# A nanobody against a bacterial 5-formyltetrahydrofolate cyclo-ligase

Target sequence: MSPSFKDNLTQNLPASEWSGRHTAKDALRTQVWATLKAQKAVRRDPFGHIPDFLGADLAAQRLAALPAWQQAQVIKCNPDSPQKPVRLQALQDGKTLYMAVPRLTRQQCFVELKAAALAAQGISLETAATLRNALIYGRPISFDEMEPINLVVVGCVAVNPDGGRTGKGAGFADLELGMMAQFGLVKPQTPIVTTVHSLQVIASDPLPMQPHDWPLDWIATPDAVIATQTRYARPQGLDWHSIQPEQYQKIPILRSLRPASDSAES

Starting nanobody: QVQLVESGGGLVQAGGSLRLSCAASGSISSSYIFGWYRQAPGKQRDFLAVISSLGFTDYADSVKGRFTISRDNAKNTAYLQMNSLKVEDTAVYYCAARNYYNPNIIYWGQGTQVTVSS

A model of the two together, with the target as the first chain:
């Protein structure tokens, strides 16, 4: 392993890779990305991304067969490419869909999508499920306007059958979930799920999990669905003490939500 | 009720630039999506560009790299910066606005003429 892990990440990942990093998680992500590439299980180079894995549509179909999905009226789903089929399925099923603005770069950091509103705009659901068109035609929405979320879909690089997970290293999913829990939009019983390729499921070792990391309840692959029955603790909200100065600089909503300094710092 | 007024059209030589404005008034809020369209004589109204209230944009292939849509939410105004104009860009240019909550209603401006001379 010649270059430093940080130097390699900078060359192969978005320039905003920062805070929330964990050396063991970085090593695991690199291994999973390398395996997916070597096995030709992805449509494009997965390094630095939530992998755009082959069979993402089949994984979405398996997710949609879950009772928790069928009962859910309000879904939150990540903006990454492999979850496009999940976003499409939510719209086809007539659900209210919330999607984050990538990297939370706006003060209003979510959009709302509804099939009836998209049809009235003349936008097909297939088109609206893409990142670009979801951001254009989705309604910008703030936390105080959002309905309680019945099921959350997150993007993952690596997962284990016990519900451990990592994203692509910037911690956006865990920040989003922490904020939503703080607003009462995500409750202790709200299912947290993902779709991944089978090669992203790590069977042999515990996946490193920190107190602010949100575990999975269900994992759907093209071939199977896993009920994790997770014993990992679910965070109750944002861990404000673990939020790094760089995150405040790059994520506008965090600056607006930051607790009063006198009580939080003493 | 929403009213849209386009301005900034006129005569320009090929290779030149124009900036169109679309001022929205009435019962309007920052929750509107804006679009620009054009219609040459005898042709259908063509999509050019769209901008969301958060500033995300898309363009027709025919104008990518030459046209830029923007907006000022405080003024309820959308803009179309048109560079490297061609004779083929000669048309009446229309602004459109659509509310996210009632998107089957499209408000149109009266249009502004753009004529590109060789």
């Amino acid at each position: 392993m010649s270059p430093s892990f940080k130097d390699n990440l900078t060359q192969n990942l978005p320039a905003s890779e920062w805070s929330g990093r964990h050396t063991a998680k970085d090593a695991l992500r690199t291994q999973v990305w390398a395996t997916l590439k070597a096995q030709k299980a992805v449509r494009r180079d997965p390094f630095g991304h939530i992998p755009d894995f082959l069979g993402a549509d089949l994984a979405a179909q398996r997710l949609a067969a879950l009772p928790a999905w069928q009962q859910a009226q309000v879904i939150k789903c990540n903006p990454d490419s492999p979850q496009k089929p999940v976003r499409l399925q939510a719209l086809q099923d007539g659900k209210t869909l919330y999607m984050a603005v990538p990297r939370l770069t706006r003060q209003q950091c979510f959009v709302e999508l509804k099939a009836a509103a998209l049809a009235a705009q003349g936008i097909s659901l297939e088109t609206a499920a893409t990142l670009r068109n979801a951001l254009i035609y989705g309604r910008p929405i703030s936390f105080d306007e959002m309905e309680p979320i019945n099921l959350v879909v997150v993007g993952c690089v690596a997962v284990n059958p016990d519900g451990g997970r990592t994203g692509k290293g910037a911690g956006f999913a865990d920040l989003e979930l922490g904020m939503m829990a703080q607003f009462g939009l995500v409750k202790p019983q709200t299912p947290i799920v993902t779709t991944v390729h089978s090669l992203q499921v790590i069977a042999s070792d515990p996946l490193p999990m920190q107190p602010h990391d949100w575990p999975l309840d269900w994992i759907a692959t093209p071939d199977a669905v896993i009920a994790t029955q997770t014993r990992y603790a679910r965070p109750q909200g944002l861990d404000w003490h673990s939020i790094q100065p760089e995150q405040y600089q790059k994520i506008p909503i965090l600056r607006s939500l930051r607790p009063a300094s006198d009580s939080a710092e003493s | 009720q929403v009213q849209l007024v386009e301005s900034g059209g006129g005569l320009v030589q090929a290779g030149g630039s124009l900036r169109l404005s679309c001022a929205a008034s009435g019962s309007i809020s920052s929750s509107y999506i804006f679009g620009w369209y054009r219609q040459a004589p005898g042709k259908q109204r063509d999509f050019l560009a769209v901008i969301s209230s958060l500033g995300f944009t898309d363009y027709a292939d025919s104008v990518k790299g030459r046209f830029t849509i923007s907006r000022d939410n405080a003024k309820n105004t959308a803009y179309l910066q048109m560079n490297s104009l061609k004779v083929e860009d000669t048309a009446v240019y229309y602004c459109a606005a659509r509310n996210y909550y009632n998107p089957n209603i499209i408000y149109w401006g009266q249009g502004t003429q753009v004529t590109v001379s060789s």

Residues are numbered sequentially along each chain, not by an antibody scheme. All structures and binding changes described here came from a computational model, and none was observed experimentally.

The site centred on the target's helical Ile136 and Tyr137 and the stretch running through Gly138 to Arg139 and Pro140. The nanobody's Ile33 in CDR1 and Val50 and Ser52 in CDR2 gathered around that isoleucine. On one side, CDR2 reached the target's Arg106 and Arg132; on the other, CDR3 met its Ala117, Ala120 and Gln121. Each candidate was built from, and compared with, the best design so far, called the reference.

## CDR3 and its neighbouring helix

The first candidate combined T57S in CDR2 with P103V in CDR3 and was predicted to improve binding. The nanobody's Pro103 had rested on the target's Ala117, Ala120 and Gln121; valine kept the first and third, a small hydrophobic group against a shallow helical surface. Ser57, like the threonine before it, only grazed the target. Elsewhere, the nanobody's Leu54 gained packing against target Arg106, and its Arg98 gained a hydrogen bond to the backbone of target Ala120. Neither mutation could be credited alone, and both entered the reference.

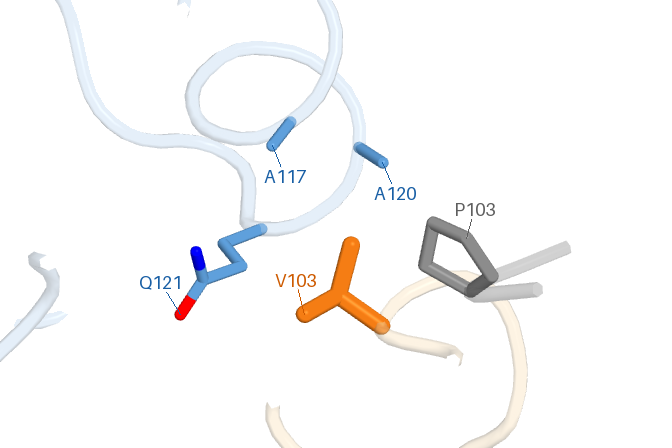
P103V beside target Ala117, Ala120 and Gln121, with the old side chain in gray, the new one in orange and target residues in blue. Throughout, dashed lines are the polar contacts of just the one model drawn; some don't hold up in repeat predictions, and the text doesn't count them.

Y101R, in CDR3, left predicted binding essentially unchanged. The tyrosine had lain against the target's Arg139 and hydrogen-bonded to both it and Glu145, whereas the arginine merely brushed Arg139. The contacts did not explain why losing those bonds cost so little. The reference kept its tyrosine.

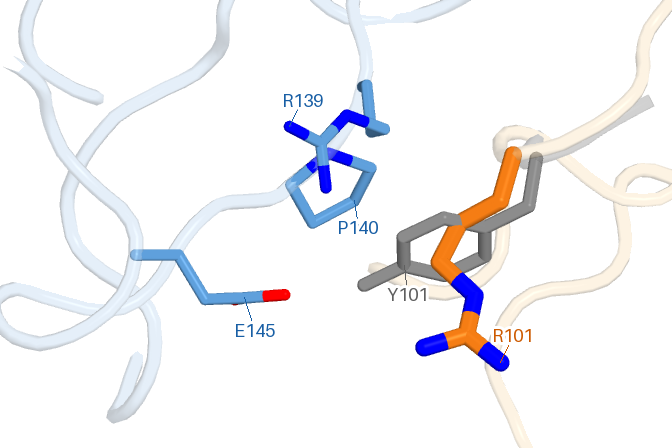
Y101R with target Arg139, Pro140 and Glu145.

With V103F, the next candidate underperformed badly in silico and was discarded. Phenylalanine added the target's Ala120 to the valine's contacts with Ala117 and Gln121, but over in CDR2, Leu54 lost its packing on target Arg106. A large ring may have been hard to accommodate against this helix without shifting the nanobody. Touching more residues did not mean fitting better.

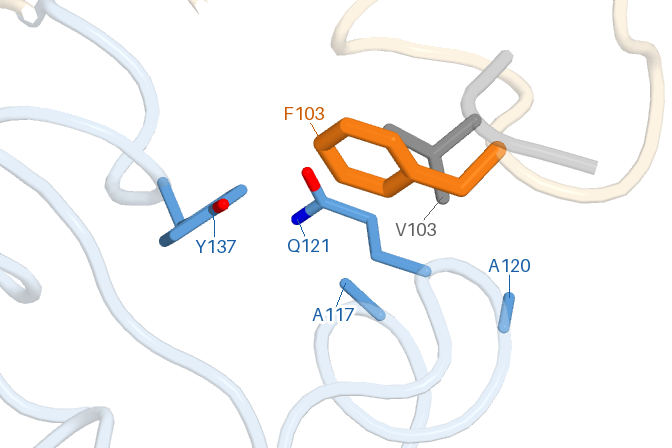
V103F with target Ala117, Ala120, Gln121 and Tyr137.

## CDR2 and CDR3 around the central segment

S53G, in CDR2, was expected to help. The serine had only skimmed the target's Pro140, and glycine made no lasting contact. The gains lay elsewhere: the nanobody's Ser30 formed a hydrogen bond to target Gln108, and its Tyr100 packed against target Tyr137. Removing the side chain, or freeing the backbone, probably let the neighbouring loops settle more closely. This candidate became the reference.

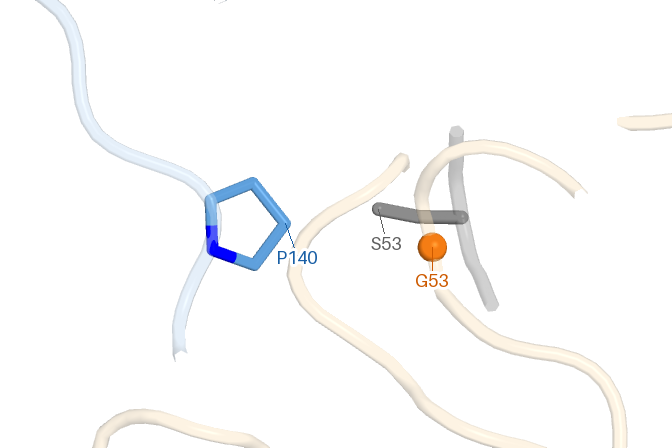
S53G near target Pro140.

Pairing F56L in CDR2 with Y101L in CDR3 was predicted to impair binding severely. The nanobody's Phe56 had spanned the target's Val101, Arg106 and Leu135, while leucine reached only Leu135. At nanobody position 101, leucine still lay on target Arg139 but could not hydrogen-bond to it or to Glu145. The nanobody's Asp58 also lost its packing on target Arg132. Either mutation, or the thinning of both contact patches together, could have been responsible, and neither was kept.

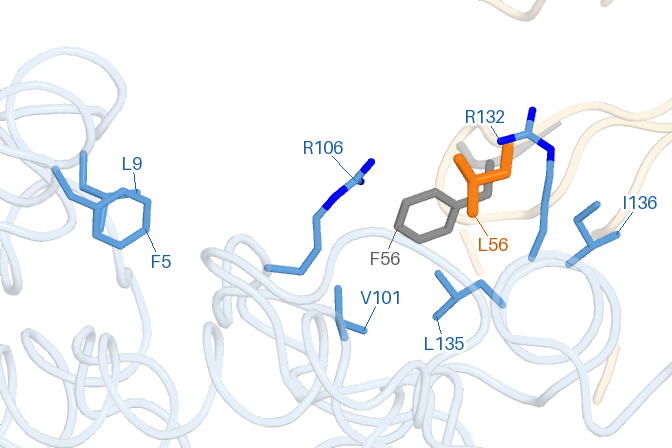
F56L with nearby target residues, including Val101, Arg106 and Leu135.

Two CDR3 mutations, R98T and V103P, were together expected to hurt considerably. The long side chain of the nanobody's Arg98 had packed on target Gln121, and threonine made no stable contact at all. Proline restored the starting contacts with the target's Ala117, Ala120 and Gln121. The lost reach at position 98 seemed the likelier cause, although the pair did not isolate it. The reference stood.

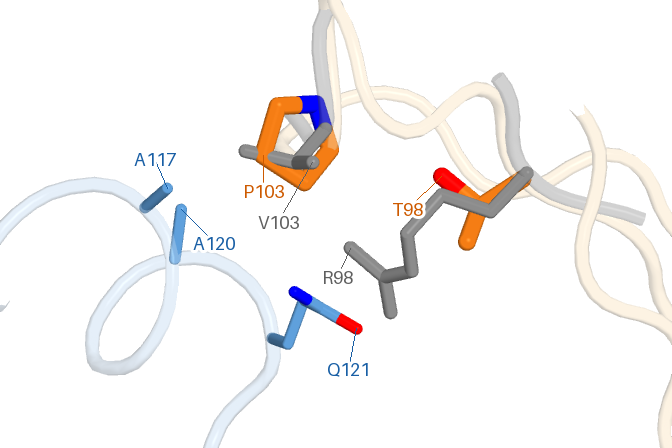
R98T and V103P beside target Ala117, Ala120 and Gln121.

The candidate carrying S52L in CDR2 and Y100F in CDR3 was predicted to diminish binding sharply and was set aside. The model could not place it reliably, so its contacts were unknown. In the reference, the nanobody's Ser52 sat against target Ile136, while its Tyr100 hydrogen-bonded to that residue's backbone and covered target Tyr137 through Pro140. Leucine may have crowded the isoleucine just as phenylalanine removed the hydroxyl available for that bond.

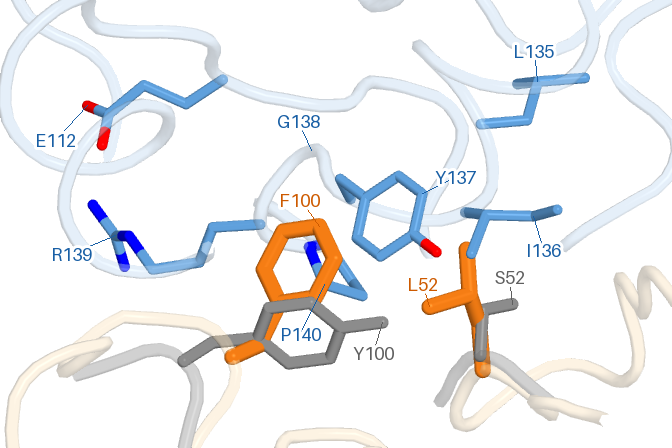
S52L and Y100F, with the variant laid onto the earlier design's pose, near target Leu135 through Pro140.

## CDR1 and the surroundings of target Ile136

S29G, in CDR1, made no appreciable difference in silico. Neither serine nor glycine held a contact with the target, and any extra flexibility there apparently mattered little. The serine stayed.

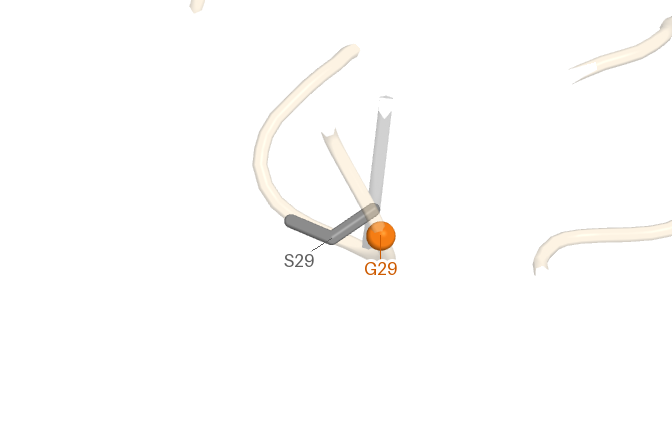
S29G, with no target residue close enough to be drawn.

S52G in CDR2, together with Y101R in CDR3, was predicted to boost binding. Glycine only grazed the target's Ile136, on which the serine had packed. The arginine exchanged the tyrosine's hydrogen bonds for a salt bridge to target Glu145, and it packed against target Arg139 despite their like charges. The nanobody's Ser30 also gained contact with target Pro140, and its Val50 with target Tyr137.

Y101R alone had been neutral and had formed no salt bridge. The room made by glycines at nanobody positions 52 and 53 may have allowed a seating in which the arginine could reach the glutamate, but S52G was never tested alone. Both mutations were carried forward.

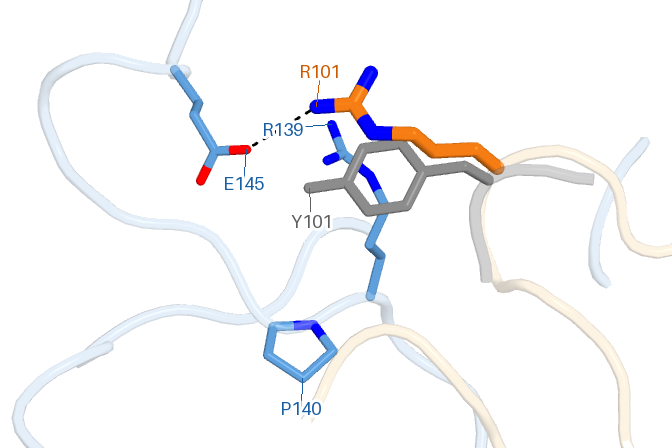
Y101R alongside target Arg139, Pro140 and Glu145.

I33V in CDR1 plus Y100F in CDR3 underperformed the reference in silico. The nanobody's Ile33 had packed on the target's Ile136 and Tyr137; valine, one carbon shorter, only brushed Ile136 and Gln121. Phenylalanine preserved the ring's contacts from target Tyr137 to Pro140 but lost the hydrogen bond to the Ile136 backbone. The nanobody's Arg101 also slipped off target Arg139, while its Val103 picked up target Ala120. Both conservative mutations removed something at the centre of the site, and both were dropped.

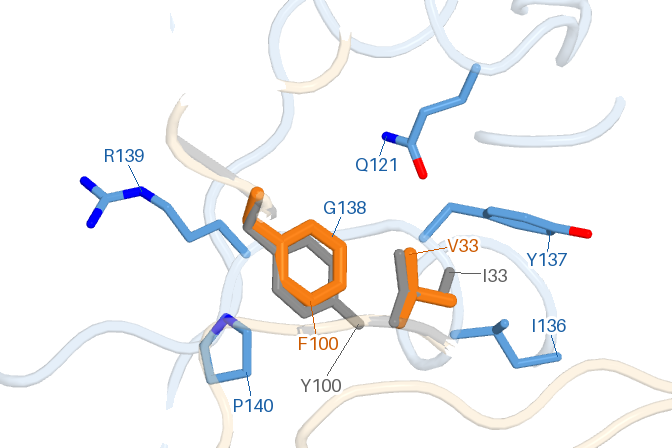
I33V and Y100F with target Gln121 and Ile136 through Pro140.

## The flanks of the site

Combining L54Y in CDR2 with R98G in CDR3 was expected to hurt a great deal. The nanobody's Leu54 had packed on the target's Arg106 and Pro140, with a backbone hydrogen bond to Arg106. Tyrosine gave up Arg106 and reached toward target Val101, Leu104 and Cys109 through Val111, hydrogen-bonding to the backbones of Phe110 and Ile141. Glycine, meanwhile, lost Arg98's hold on target Ala120 and Gln121, and the nanobody's Phe56 and Asp58 lost packing on target Arg106 and Arg132, respectively. The tyrosine's new contacts evidently did not make up for a loosened grip on both flanks, and the reference was retained.

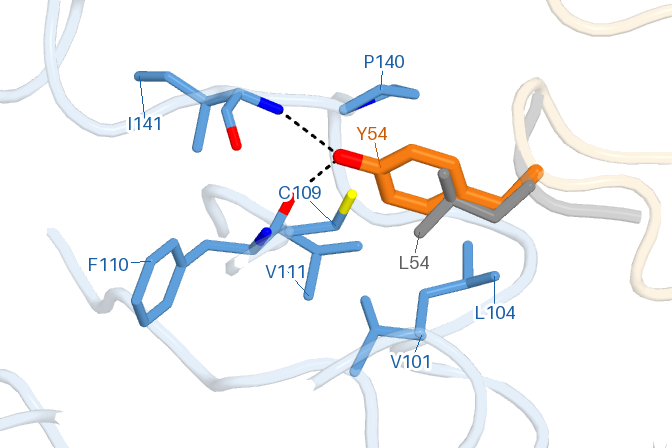
L54Y among target Val101, Leu104, Cys109, Phe110, Val111, Pro140 and Ile141.

Predicted binding held level with S30T in CDR1 and V103P in CDR3. Threonine kept the serine's hydrogen bond to target Gln108 and its packing on target Pro140, as another small hydroxyl residue might. Proline again added target Ala120 to the helix contacts. Neither was adopted, but the tolerance of proline here strengthened the suspicion that R98T had caused the earlier loss.

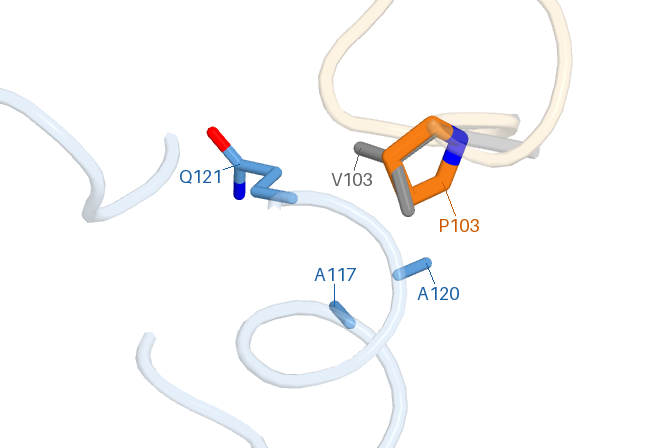
V103P against target Ala117, Ala120 and Gln121.

## The loops over target Ile136 to Pro140

G53T in CDR2 and Y100R in CDR3 were jointly predicted to impair binding heavily. Threonine, like glycine, scarcely met the target's Pro140. Arginine packed on target Gln121, Tyr137 and Gly138 and hydrogen-bonded to the Gly138 backbone, but gave up the tyrosine's contacts with Ile136, Arg139 and Pro140. The nanobody's Ser30 lost both its partners, and its Arg98 lost the bond to target Ala120. A flexible, charged chain was probably a poor substitute for the flat ring, and added bulk at position 53 may have undone the closer seating. Neither mutation was retained.

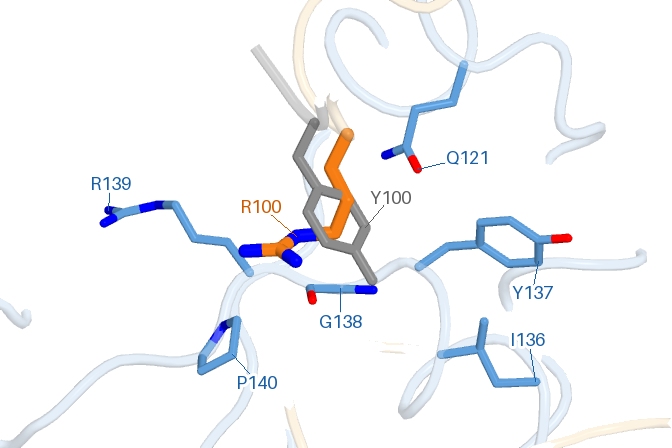
Y100R, with the old binder laid onto the new pose, near target Gln121 and Ile136 through Pro140.

A candidate with I33P in CDR1 and N104G in CDR3 underperformed by a wide margin in silico and was passed over. Proline kept the isoleucine's contact with target Tyr137 but lost Ile136. Nanobody position 104 only skirted target Ala120, with or without a side chain. Ser30 in CDR1 came away from target Gln108 and Pro140, and Tyr100 in CDR3 lost its bond to the target backbone. That pattern suggested that proline had distorted CDR1, though a more flexible CDR3 could have contributed.

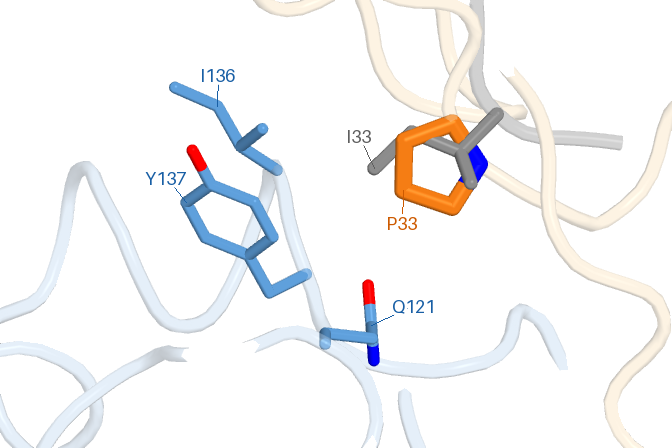
I33P with target Gln121, Ile136 and Tyr137.

## The rim and the centre

S30Y in CDR1 with F56I in CDR2 was expected neither to help nor to hurt. Tyrosine packed on the target's Gln108 and Pro140 without the serine's hydrogen bond. Isoleucine traded the phenylalanine's contacts with target Arg106 and Leu135 for Arg132 and Ile136, while the nanobody's Asp58 lost its packing on Arg132. One set of contacts seemed to substitute for another, so a ring at position 56 was not indispensable in this setting. The reference did not change.

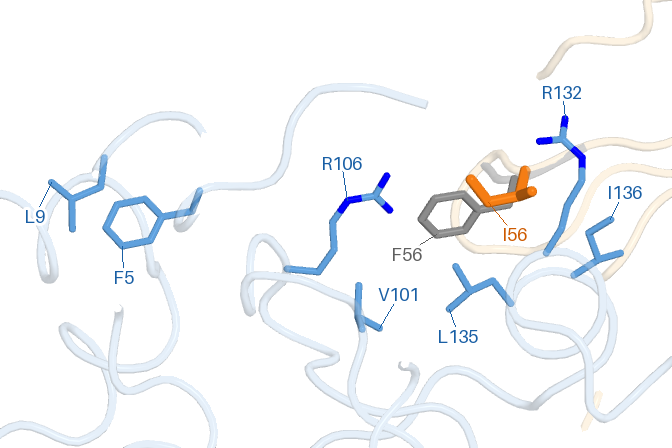
F56I with nearby target residues, including Arg106, Arg132, Leu135 and Ile136.

The CDR3 pair V103P and N104E performed on a par with the reference in silico and was not taken up. Proline once more covered the target's Ala117, Ala120 and Gln121. Glutamate, like asparagine, made only glancing contact with target Ala120, so its charge presumably found little to attract or repel.

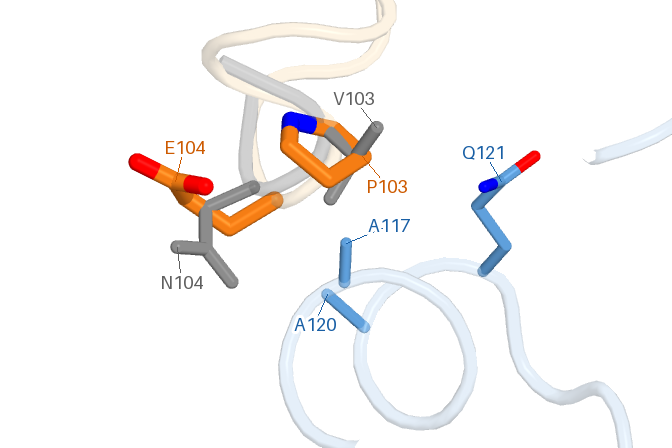
V103P and N104E next to target Ala117, Ala120 and Gln121.

Introducing G52P in CDR2 and Y100T in CDR3 was predicted to diminish binding drastically, and both were rejected. No trustworthy pose emerged from which to read new contacts. Proline would have constrained the backbone where glycine lay beside the target's Ile136. Threonine was probably too short to replace the tyrosine's bond to that residue or its cover of target Tyr137 through Pro140.

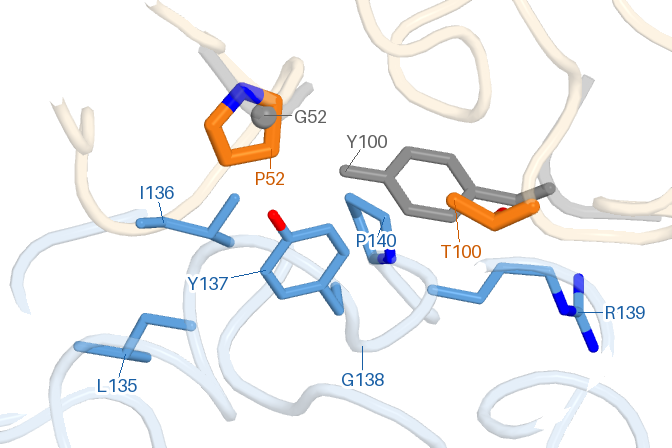
G52P and Y100T, with the variant laid onto the earlier design's pose, near target Leu135 through Pro140.

## What the target wanted

The best design carried S52G, S53G, T57S, Y101R and P103V. It far outperformed the starting nanobody in silico, and its interface was modelled with confidence.

Final nanobody: QVQLVESGGGLVQAGGSLRLSCAASGSISSSYIFGWYRQAPGKQRDFLAVIGGLGFSDYADSVKGRFTISRDNAKNTAYLQMNSLKVEDTAVYYCAARNYRNVNIIYWGQGTQVTVSS

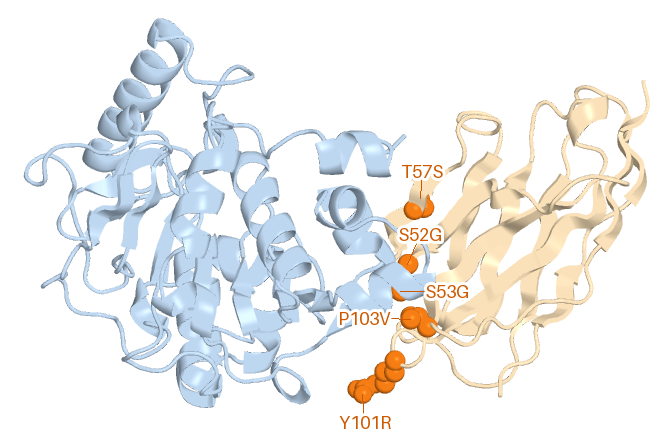
The final complex, with the target in pale blue, the nanobody in pale orange and the side chains that differ from the start as orange spheres.

At the centre, the predictions favored hydrophobic cover of the target's Ile136 and Tyr137 by the nanobody's Ile33 and Val50. They also favored tyrosine at nanobody position 100, with its ring along target Tyr137 to Pro140 and a hydrogen bond to the Ile136 backbone. Glycines at nanobody positions 52 and 53 appeared to allow a close approach.

On the CDR2 flank, the favored arrangement put Leu54 and Phe56 against target Arg106, and Ser57 and Asp58 against target Arg132. In CDR3, it had the long Arg98 reaching target Ala120 and Gln121, a compact valine or proline at position 103, and Arg101 paired with target Glu145, a salt bridge seen only once both glycines were present. Ser30 in CDR1 engaged target Gln108, though that position, like nanobody positions 29 and 104, tolerated change.

The predictions argued most directly against a large aromatic residue at nanobody position 103. They also disfavored shortening Ile33 or Arg98, replacing Tyr100, and adding bulk at positions 52 to 54, although each of those warnings rested on paired mutations.